# Reshaping a nanobody interface against a DUF4377 protein

The target is a DUF4377 domain-containing protein from Altererythrobacter, possibly a single domain of it, and the binder is a nanobody. All structures and binding effects described here are inferred by computation, and none has been observed experimentally.

Target sequence: MPIASALGLILASTPVYLADTPVFRSYALASDLSVTAVAIIEDSRCETPAPCFGRDRLLVAAVVRDRGHDWEYSAELGEPIFLREGVLTLVDTATPPREGSAIPLSRYRLDWVFEPYE

Starting nanobody: QVQLQESGGGLVQAGGSLRLSCAASGTISSLNKMGWYRQAPGKEREFVATIRGNVFIRYADSVKGRFTISRDNAKNTVYLQMNSLKPEDTAVYYCAVNKKIRSSYSGDWDYWGQGTQVTVSS

In silico complex, binder last:
Amino acid sequence: MPIASALGLILASTPVYLADTPVFRSYALASDLSVTAVAIIEDSRCETPAPCFGRDRLLVAAVVRDRGHDWEYSAELGEPIFLREGVLTLVDTATPPREGSAIPLSRYRLDWVFEPYE
Amino acid sequence: QVQLQESGGGLVQAGGSLRLSCAASGTISSLNKMGWYRQAPGKEREFVATIRGNVFIRYADSVKGRFTISRDNAKNTVYLQMNSLKPEDTAVYYCAVNKKIRSSYSGDWDYWGQGTQVTVSS
Repeated sequence: MPIASALGLILASTPVYLADTPVFRSYALASDLSVTAVAIIEDSRCETPAPCFGRDRLLVAAVVRDRGHDWEYSAELGEPIFLREGVLTLVDTATPPREGSAIPLSRYRLDWVFEPYE
Repeated sequence: QVQLQESGGGLVQAGGSLRLSCAASGTISSLNKMGWYRQAPGKEREFVATIRGNVFIRYADSVKGRFTISRDNAKNTVYLQMNSLKPEDTAVYYCAVNKKIRSSYSGDWDYWGQGTQVTVSS
């Protein structure tokens, strides 16, 4: 029996934390389940201490590959996405808000948490 | 409602160490971000460190390598281990927590502690 099977079961029962992930790179969430950020749909964050009168939104286009099939999601910062084996949440970014020009995709670093179902 | 209580401050000689603690009352999820800020007299409050879960950790450049943030989710407590202390570290240190998931750059924190004084003598 391959040891990888036992390790996979241990990981599947524990939340997966993905720190500083770039756009266009795939990250495993569980067996045959992965996420790839593919675009920034909206980034209207403002930097404190300036007044933030509008929405402070970060909305990321993400592809979830589930057993070889791709599903497109709009991942809003702080809003859960309910997947087959658990809940995926975009929880933060290390990328500062824009200071004039749009932020290039290559500068985004995204933090995700995947919480397997009980 | 969450109430935060800092402890562990005090007077220490330069090069010394202190460990701050911040206990939260109420229910705090491991996904709620907790953090430390500090404010020296005549200066604006500045970011020191944040932690979400046990993995998403950030530090201000001025404290990297000297300070370590950690968290005990069972006790709803965040810690700041401060090593190699400098007189420039003298400040009131504040604990904060968010119950809503927010951008790290919003600067909005839902709850703040009352602060604990750290004084580093030459």

Residues are numbered sequentially along each chain, without an antibody numbering scheme.

The starting nanobody rests on several target strands and their neighboring loops. In CDR1, Leu31 lies against the target's Val113 and Glu115. In CDR2, Arg52 forms a salt bridge with target Asp92 and a hydrogen bond to the backbone of Val91. Nanobody Val55 meets target Tyr17, Arg58 meets Ala94, and Phe56 covers Tyr17, Leu18, Ala19, Val91, Asp111 and Val113.

In CDR3, Ile101 sits against target Gly78 and Val91, while Ser104 hydrogen-bonds to Asp92. Nanobody Tyr105 lies along the target loop from Ala94 to Pro97 and hydrogen-bonds to the backbones of Ala94 and Thr48.

Each design swaps residues in the nanobody and is compared with the reference, the best design so far.

## Design 1: F56L and Y105M

With F56L and Y105M, the modelled interface holds about level, so the starting design remains the reference. Leu56 keeps the target's Tyr17, Ala19 and Asp111 but loses Leu18, Val91 and Val113. Met105 retains only target Pro96, without the tyrosine's hydrogen bonds. A new salt bridge between nanobody Arg58 and target Asp20 may offset these losses.

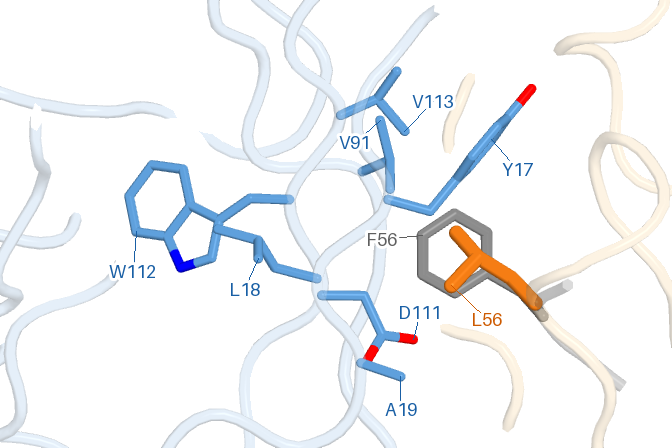
F56L beside target Tyr17, Val91 and Val113, with the old side chain in gray, the new in orange and target residues in blue. Throughout, dashed lines are the polar contacts of just the one model drawn; only those that persist from model to model count as bonds in the text.

## Design 2: F56Y and I101V

The calculation strongly disfavors F56Y with I101V, and the pair is dropped. No reliable binding arrangement emerges, so there are no new contacts to read. Both original residues touch target Val91. An added hydroxyl at 56 could be hard to bury, and valine at 101 could leave a gap, but neither swap can be singled out.

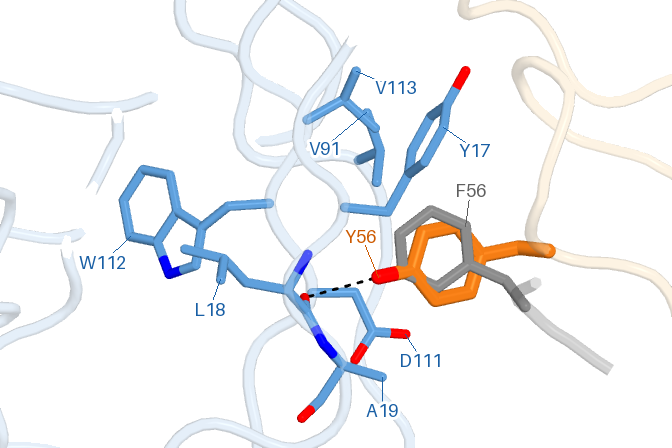
F56Y among target Tyr17, Ala19, Val91 and Val113.

## Design 3: D108E

D108E is favored by the calculation and becomes the reference. This CDR3 swap keeps the negative charge and lengthens the side chain by one methylene group. Neither residue holds a steady contact with the target, so the contacts do not explain the gain.

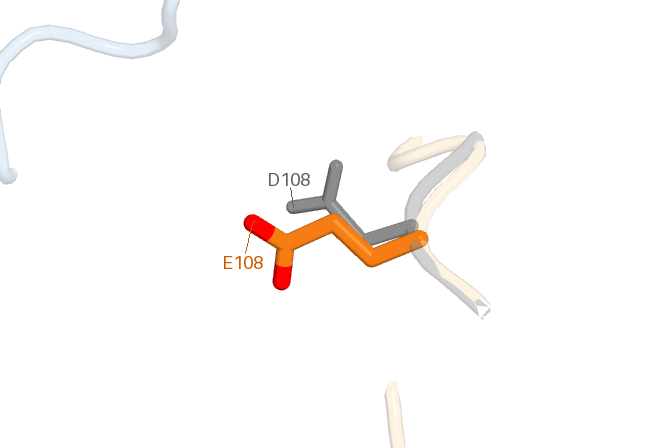
D108E, with no target residue near enough to draw.

## Design 4: I101T and G107M

After I101T and G107M, the modelled interface deteriorates, and the reference stands. Thr101 still meets the target's Gly78 and Val91, but brings a hydroxyl to a largely nonpolar patch. Gly107 grazed target Thr48, and Met107 only grazes Pro49. The cost could come from polarity at 101, added bulk at 107, or both.

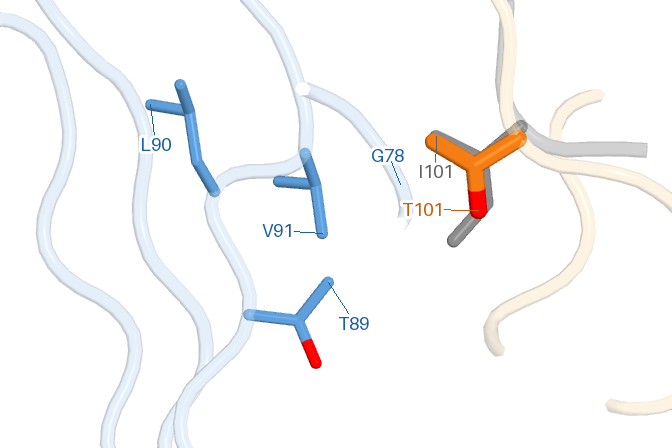
I101T next to target Gly78, Thr89 and Val91.

## Design 5: S104P and S106T

S104P with S106T is disfavored by the calculation and set aside. Ser104 bonded to target Asp92 through both backbone and side chain. Proline has neither an amide hydrogen nor a hydroxyl, and merely brushes target Asp56. Thr106 loses the serine's backbone bond to target Thr48 and skims Arg45 and Pro97.

The nanobody also shifts, and its Tyr105 loses its hold on target Ala94, Thr95 and Pro96. New salt bridges, from nanobody Lys33 to target Asp92 and from Arg58 to target Asp20 and Asp111, apparently fail to compensate.

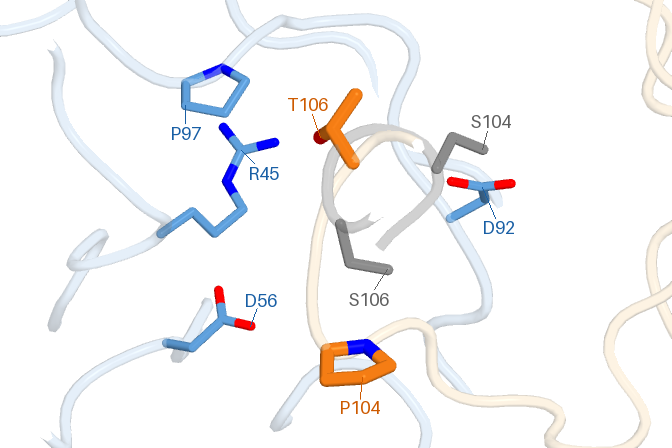
S104P and S106T with target Arg45, Asp56, Asp92 and Pro97.

## Design 6: S29G and K33L

The modelled interface improves with S29G and K33L, and both join D108E in the reference. Neither CDR1 position contacts the target steadily, before or after. Nanobody Arg52, however, now nestles against target Asp92 as well as pairing with its charge. Removing the lysine or loosening the loop might help the arginine settle, but the effects cannot be separated.

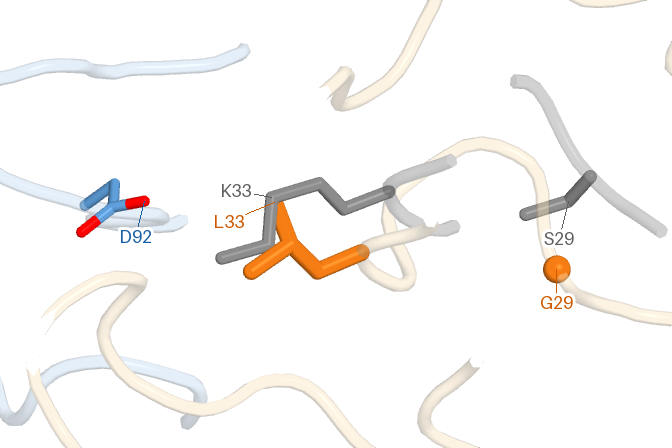
K33L and S29G, shown with target Asp92.

## Design 7: F56I

F56I is disfavored by the calculation, so phenylalanine stays. Of the broad target patch under the ring, isoleucine keeps only Asp111. Nanobody Leu31 regains target Glu115 and Ser103 gains a hydrogen bond to target Asp92, without making up the difference. Leucine kept more of the patch in design 1, which suggests that shape and reach matter here alongside hydrophobicity.

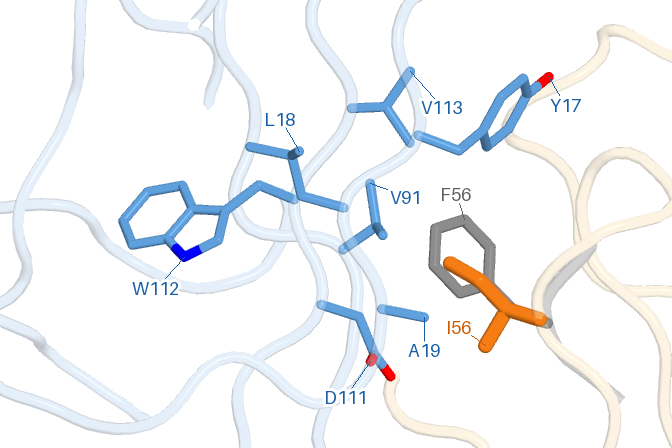
F56I facing target Tyr17, Val91, Asp111 and Val113.

## Design 8: R52K and F56H

Combining R52K and F56H makes the modelled interface deteriorate sharply, and both are discarded. The calculation cannot place the nanobody with confidence. Lysine keeps the charge but lacks the flat, branched head that lets arginine engage target Asp92 and the Val91 backbone together. Histidine offers a smaller, more polar ring to target Tyr17 and Val113. Either swap could be responsible.

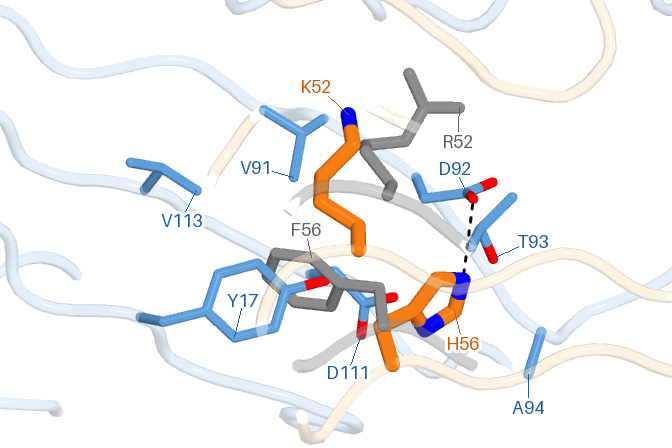
R52K and F56H near target Tyr17, Val91, Asp92 and Val113.

## Design 9: L31N and Y105M

The calculation disfavors L31N with Y105M, leaving the reference unchanged. Asn31 keeps target Val113 and adds a hydrogen bond to Glu115. Met105 reaches target Pro96 and Pro97 but gives up Thr95 and Ala94, including the bond to its backbone. Y105M also appeared in design 1 without an overall loss, so it cannot simply take the blame. Trading leucine for a polar residue may also carry a cost.

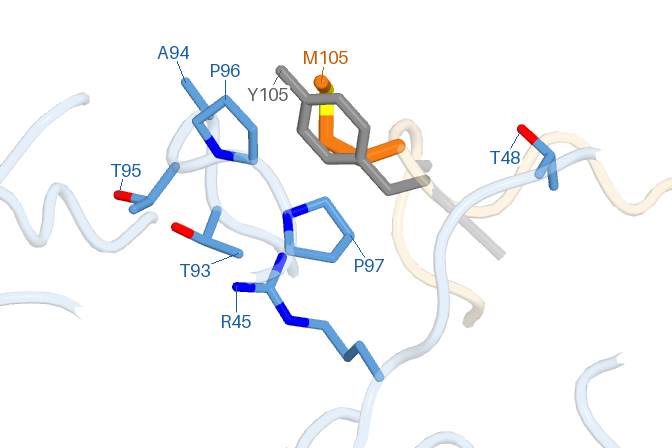
Y105M beside the target loop from Ala94 to Pro97.

## Design 10: S104M

S104M leaves the modelled interface essentially unchanged and is not adopted. Methionine loses the side-chain hydrogen bond to target Asp92 but keeps the backbone one, and nanobody Ser103 picks up a bond to the same aspartate. Read alongside design 5, this suggests that the backbone at 104 matters more than the hydroxyl.

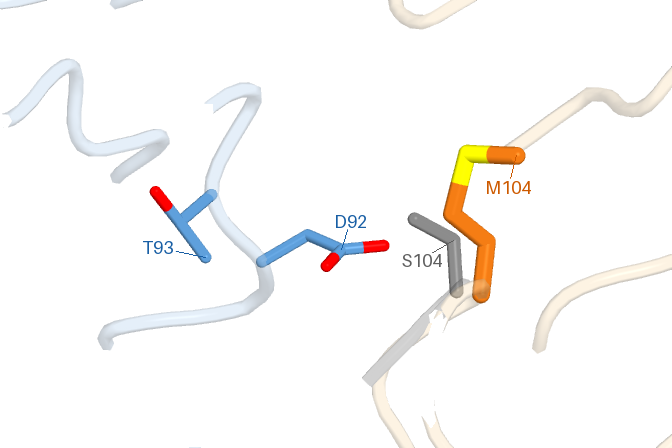
S104M next to target Asp92 and Thr93.

## Design 11: R102W and Y105R

R102W and Y105R together are heavily disfavored by the calculation and go no further. No trustworthy model of the complex results. Arg102 only brushed the target's Leu77 and Val91, whereas Tyr105 lay along Ala94 to Pro97. A bulky tryptophan might disturb CDR3, and arginine may suit the proline-rich surface poorly, but both explanations are conjecture.

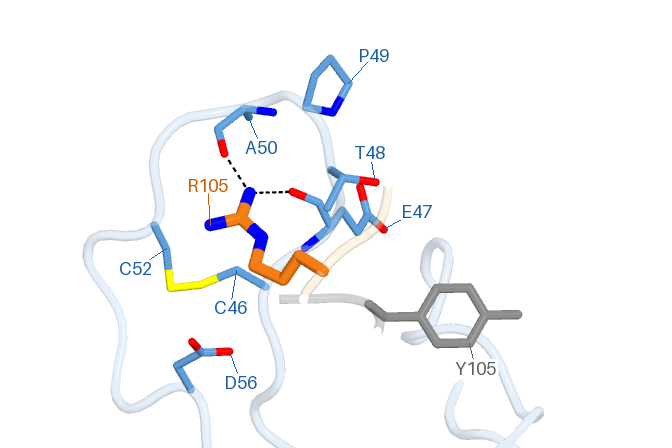
Y105R with target Glu47, Thr48, Pro49 and Asp56.

## Design 12: L31R and R52Y

With L31R and R52Y, the modelled interface deteriorates severely, and the reference is kept. The nanobody's position becomes too uncertain to assign contacts. Tyrosine cannot replace the salt bridge to target Asp92, and Arg31 introduces a charge where leucine met target Val113. Design 8 also replaced Arg52 and fared similarly, which points to that residue, although each design carries a second swap.

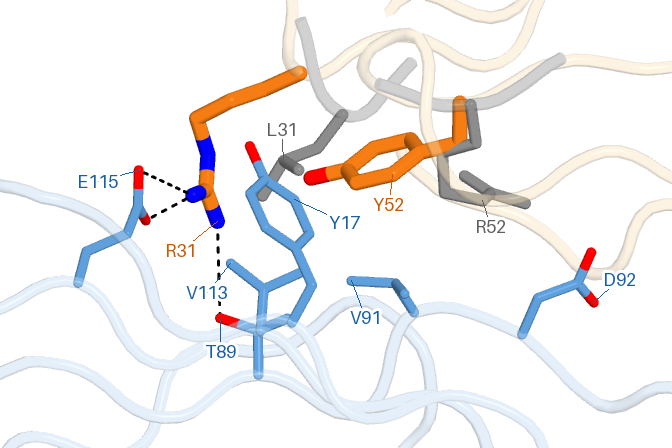
L31R and R52Y around target Val91, Asp92, Val113 and Glu115.

## Design 13: V55L and S106I

V55L with S106I is disfavored by the calculation, and neither is retained. Leu55 meets target Tyr17 just as valine did. Ser106 lightly touched the target's Thr48, Ala50, Cys52 and Asp56, whereas Ile106 presses against Asp56. A hydrocarbon beside a carboxylate may hinder its hydration, though the leucine could also contribute. The bond from nanobody Ser103 to target Asp92 reappears without rescuing the design.

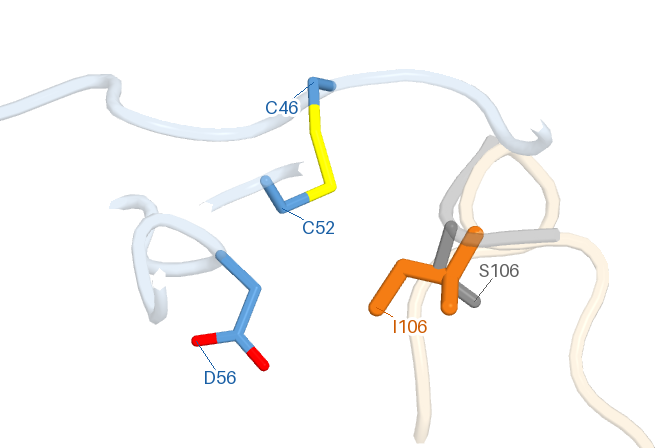
S106I near target Cys46, Cys52 and Asp56.

## Design 14: G107E and E108N

The calculation is about indifferent to G107E with E108N, so the reference stays. Glu107 rests against target Thr48, where glycine only grazed Pro49. Position 108 still has no steady partner. The pair moves a negative charge one step along CDR3, and the added contact brings no clear predicted benefit.

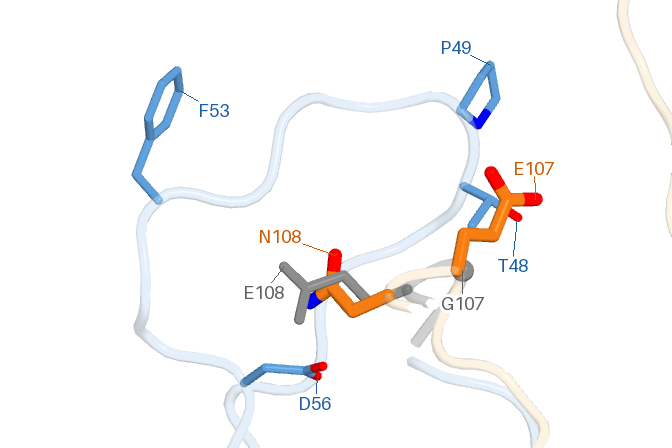
G107E and E108N with target Thr48, Pro49, Phe53 and Asp56.

## Design 15: S103M

The modelled interface deteriorates with S103M, and serine is kept. Ser103 sat against target Leu77, and methionine extends to Arg45 and Leu58 as well. Meanwhile, nanobody Tyr105 loses its hydrogen bond to the backbone of target Ala94. The larger side chain may nudge CDR3 out of place, so that broader local contact comes at a cost to the loop.

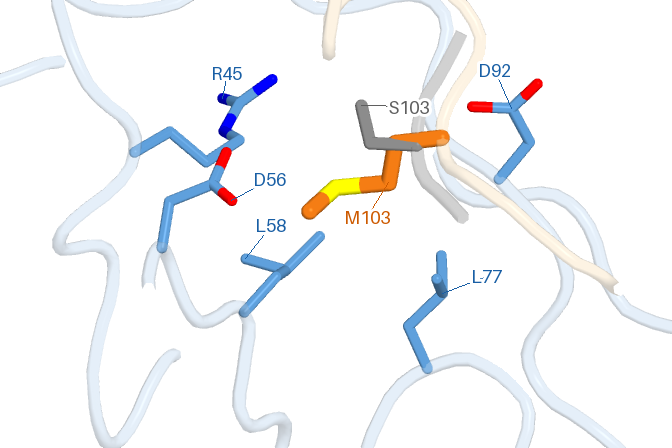
S103M among target Arg45, Leu58, Leu77 and Asp92.

## Design 16: Y105V and S106H

Y105V and S106H are jointly disfavored by the calculation and left behind. Val105 keeps contact with target Ala94 and Pro96 but loses Thr95, Pro97 and the hydrogen bond. His106 trades the serine's glancing contacts for target Pro97, and nanobody Ser103 again bonds to target Asp92. Covering the loop with separate side chains may be a poor substitute for the tyrosine ring.

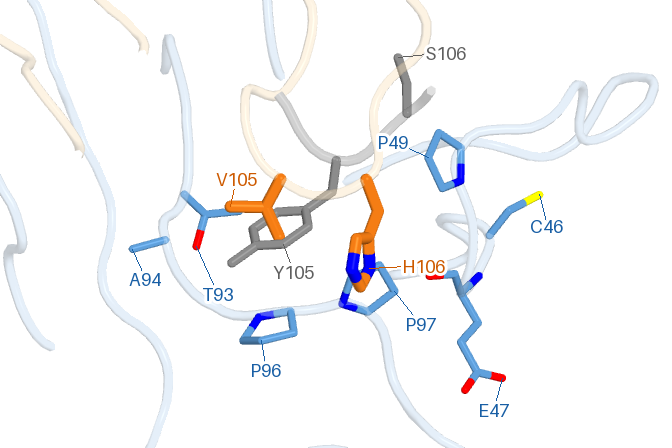
Y105V and S106H beside target Ala94, Pro96 and Pro97.

## Design 17: G53N and G107S

With G53N and G107S, the modelled interface improves, and this design becomes the reference. Gly53 had no steady partner, but Asn53 both lies against target Tyr17 and hydrogen-bonds to it. Ser107 loses the glycine's faint touch on target Pro49, while nanobody Ser103 bonds to target Asp92. The asparagine is the likeliest source of the gain, though it was not introduced alone.

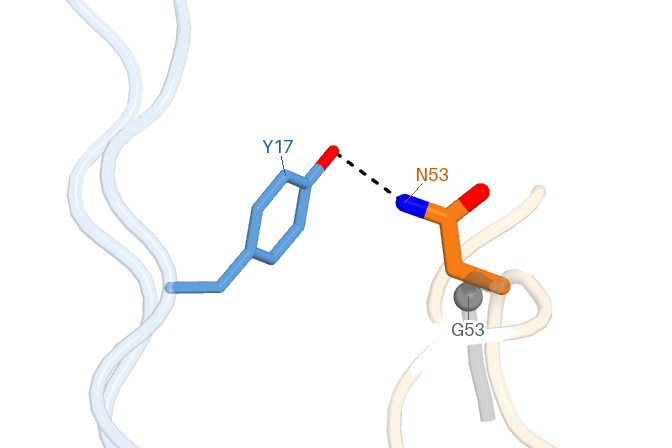
G53N next to target Tyr17.

## Design 18: N53M

N53M is disfavored by the calculation, so asparagine remains. Methionine still lies against target Tyr17 and also reaches Val113, but the hydrogen bond is gone. This lone swap suggests that a compact polar partner for Tyr17 is worth more here than added nonpolar surface.

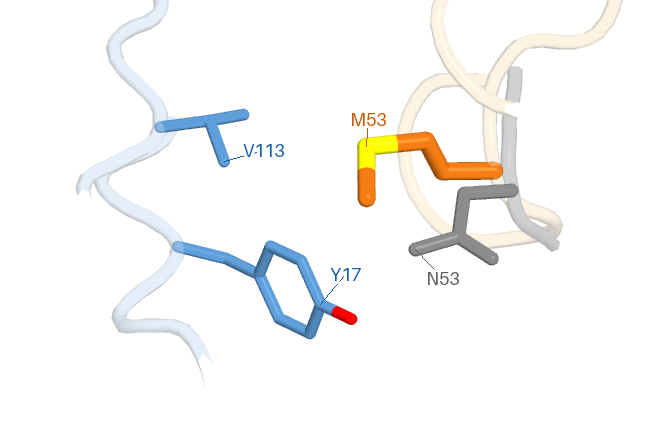
N53M with target Tyr17 and Val113.

## What the predictions favor

The best design overall is design 17, carrying S29G, K33L, G53N, G107S and D108E. The calculation strongly favors it over the start, although its predicted interface is only moderately confident.

Final nanobody: QVQLQESGGGLVQAGGSLRLSCAASGTIGSLNLMGWYRQAPGKEREFVATIRNNVFIRYADSVKGRFTISRDNAKNTVYLQMNSLKPEDTAVYYCAVNKKIRSSYSSEWDYWGQGTQVTVSS

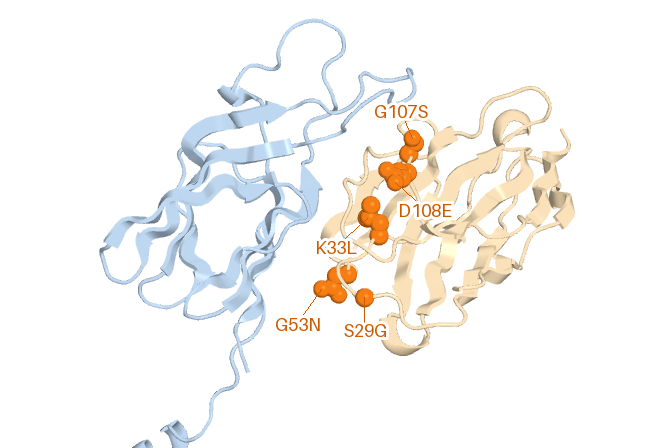
The final complex, with the target in pale blue, the nanobody in pale orange and side chains that differ from the start as orange spheres.

The predictions favor a nanobody that surrounds target Asp92 with polar partners: arginine at 52, a small serine at 103 and a free backbone amide at 104, where the side chain is more negotiable. Around target Tyr17, they favor asparagine at 53, valine at 55 and phenylalanine at 56, whose ring also spans target Val91 and Val113.

Nanobody Leu31 and Ile101 supply nonpolar contact to the target's Val113 and Val91, respectively, and Tyr105 covers the target's proline-rich loop. Support for these comes from paired swaps and is less direct. Gly29, Leu33, Ser107 and Glu108 are carried forward without steady target contacts.

The clearest swaps to avoid are isoleucine at 56 and methionine at 53 or 103. Paired swaps also argue against replacing Arg52, placing proline at 104, making the ring at 56 more polar or enlarging Ser106. For this target, predicted binding tends to benefit from preserving the central contacts and adding a well-placed polar partner beside them, more than from adding hydrophobic bulk.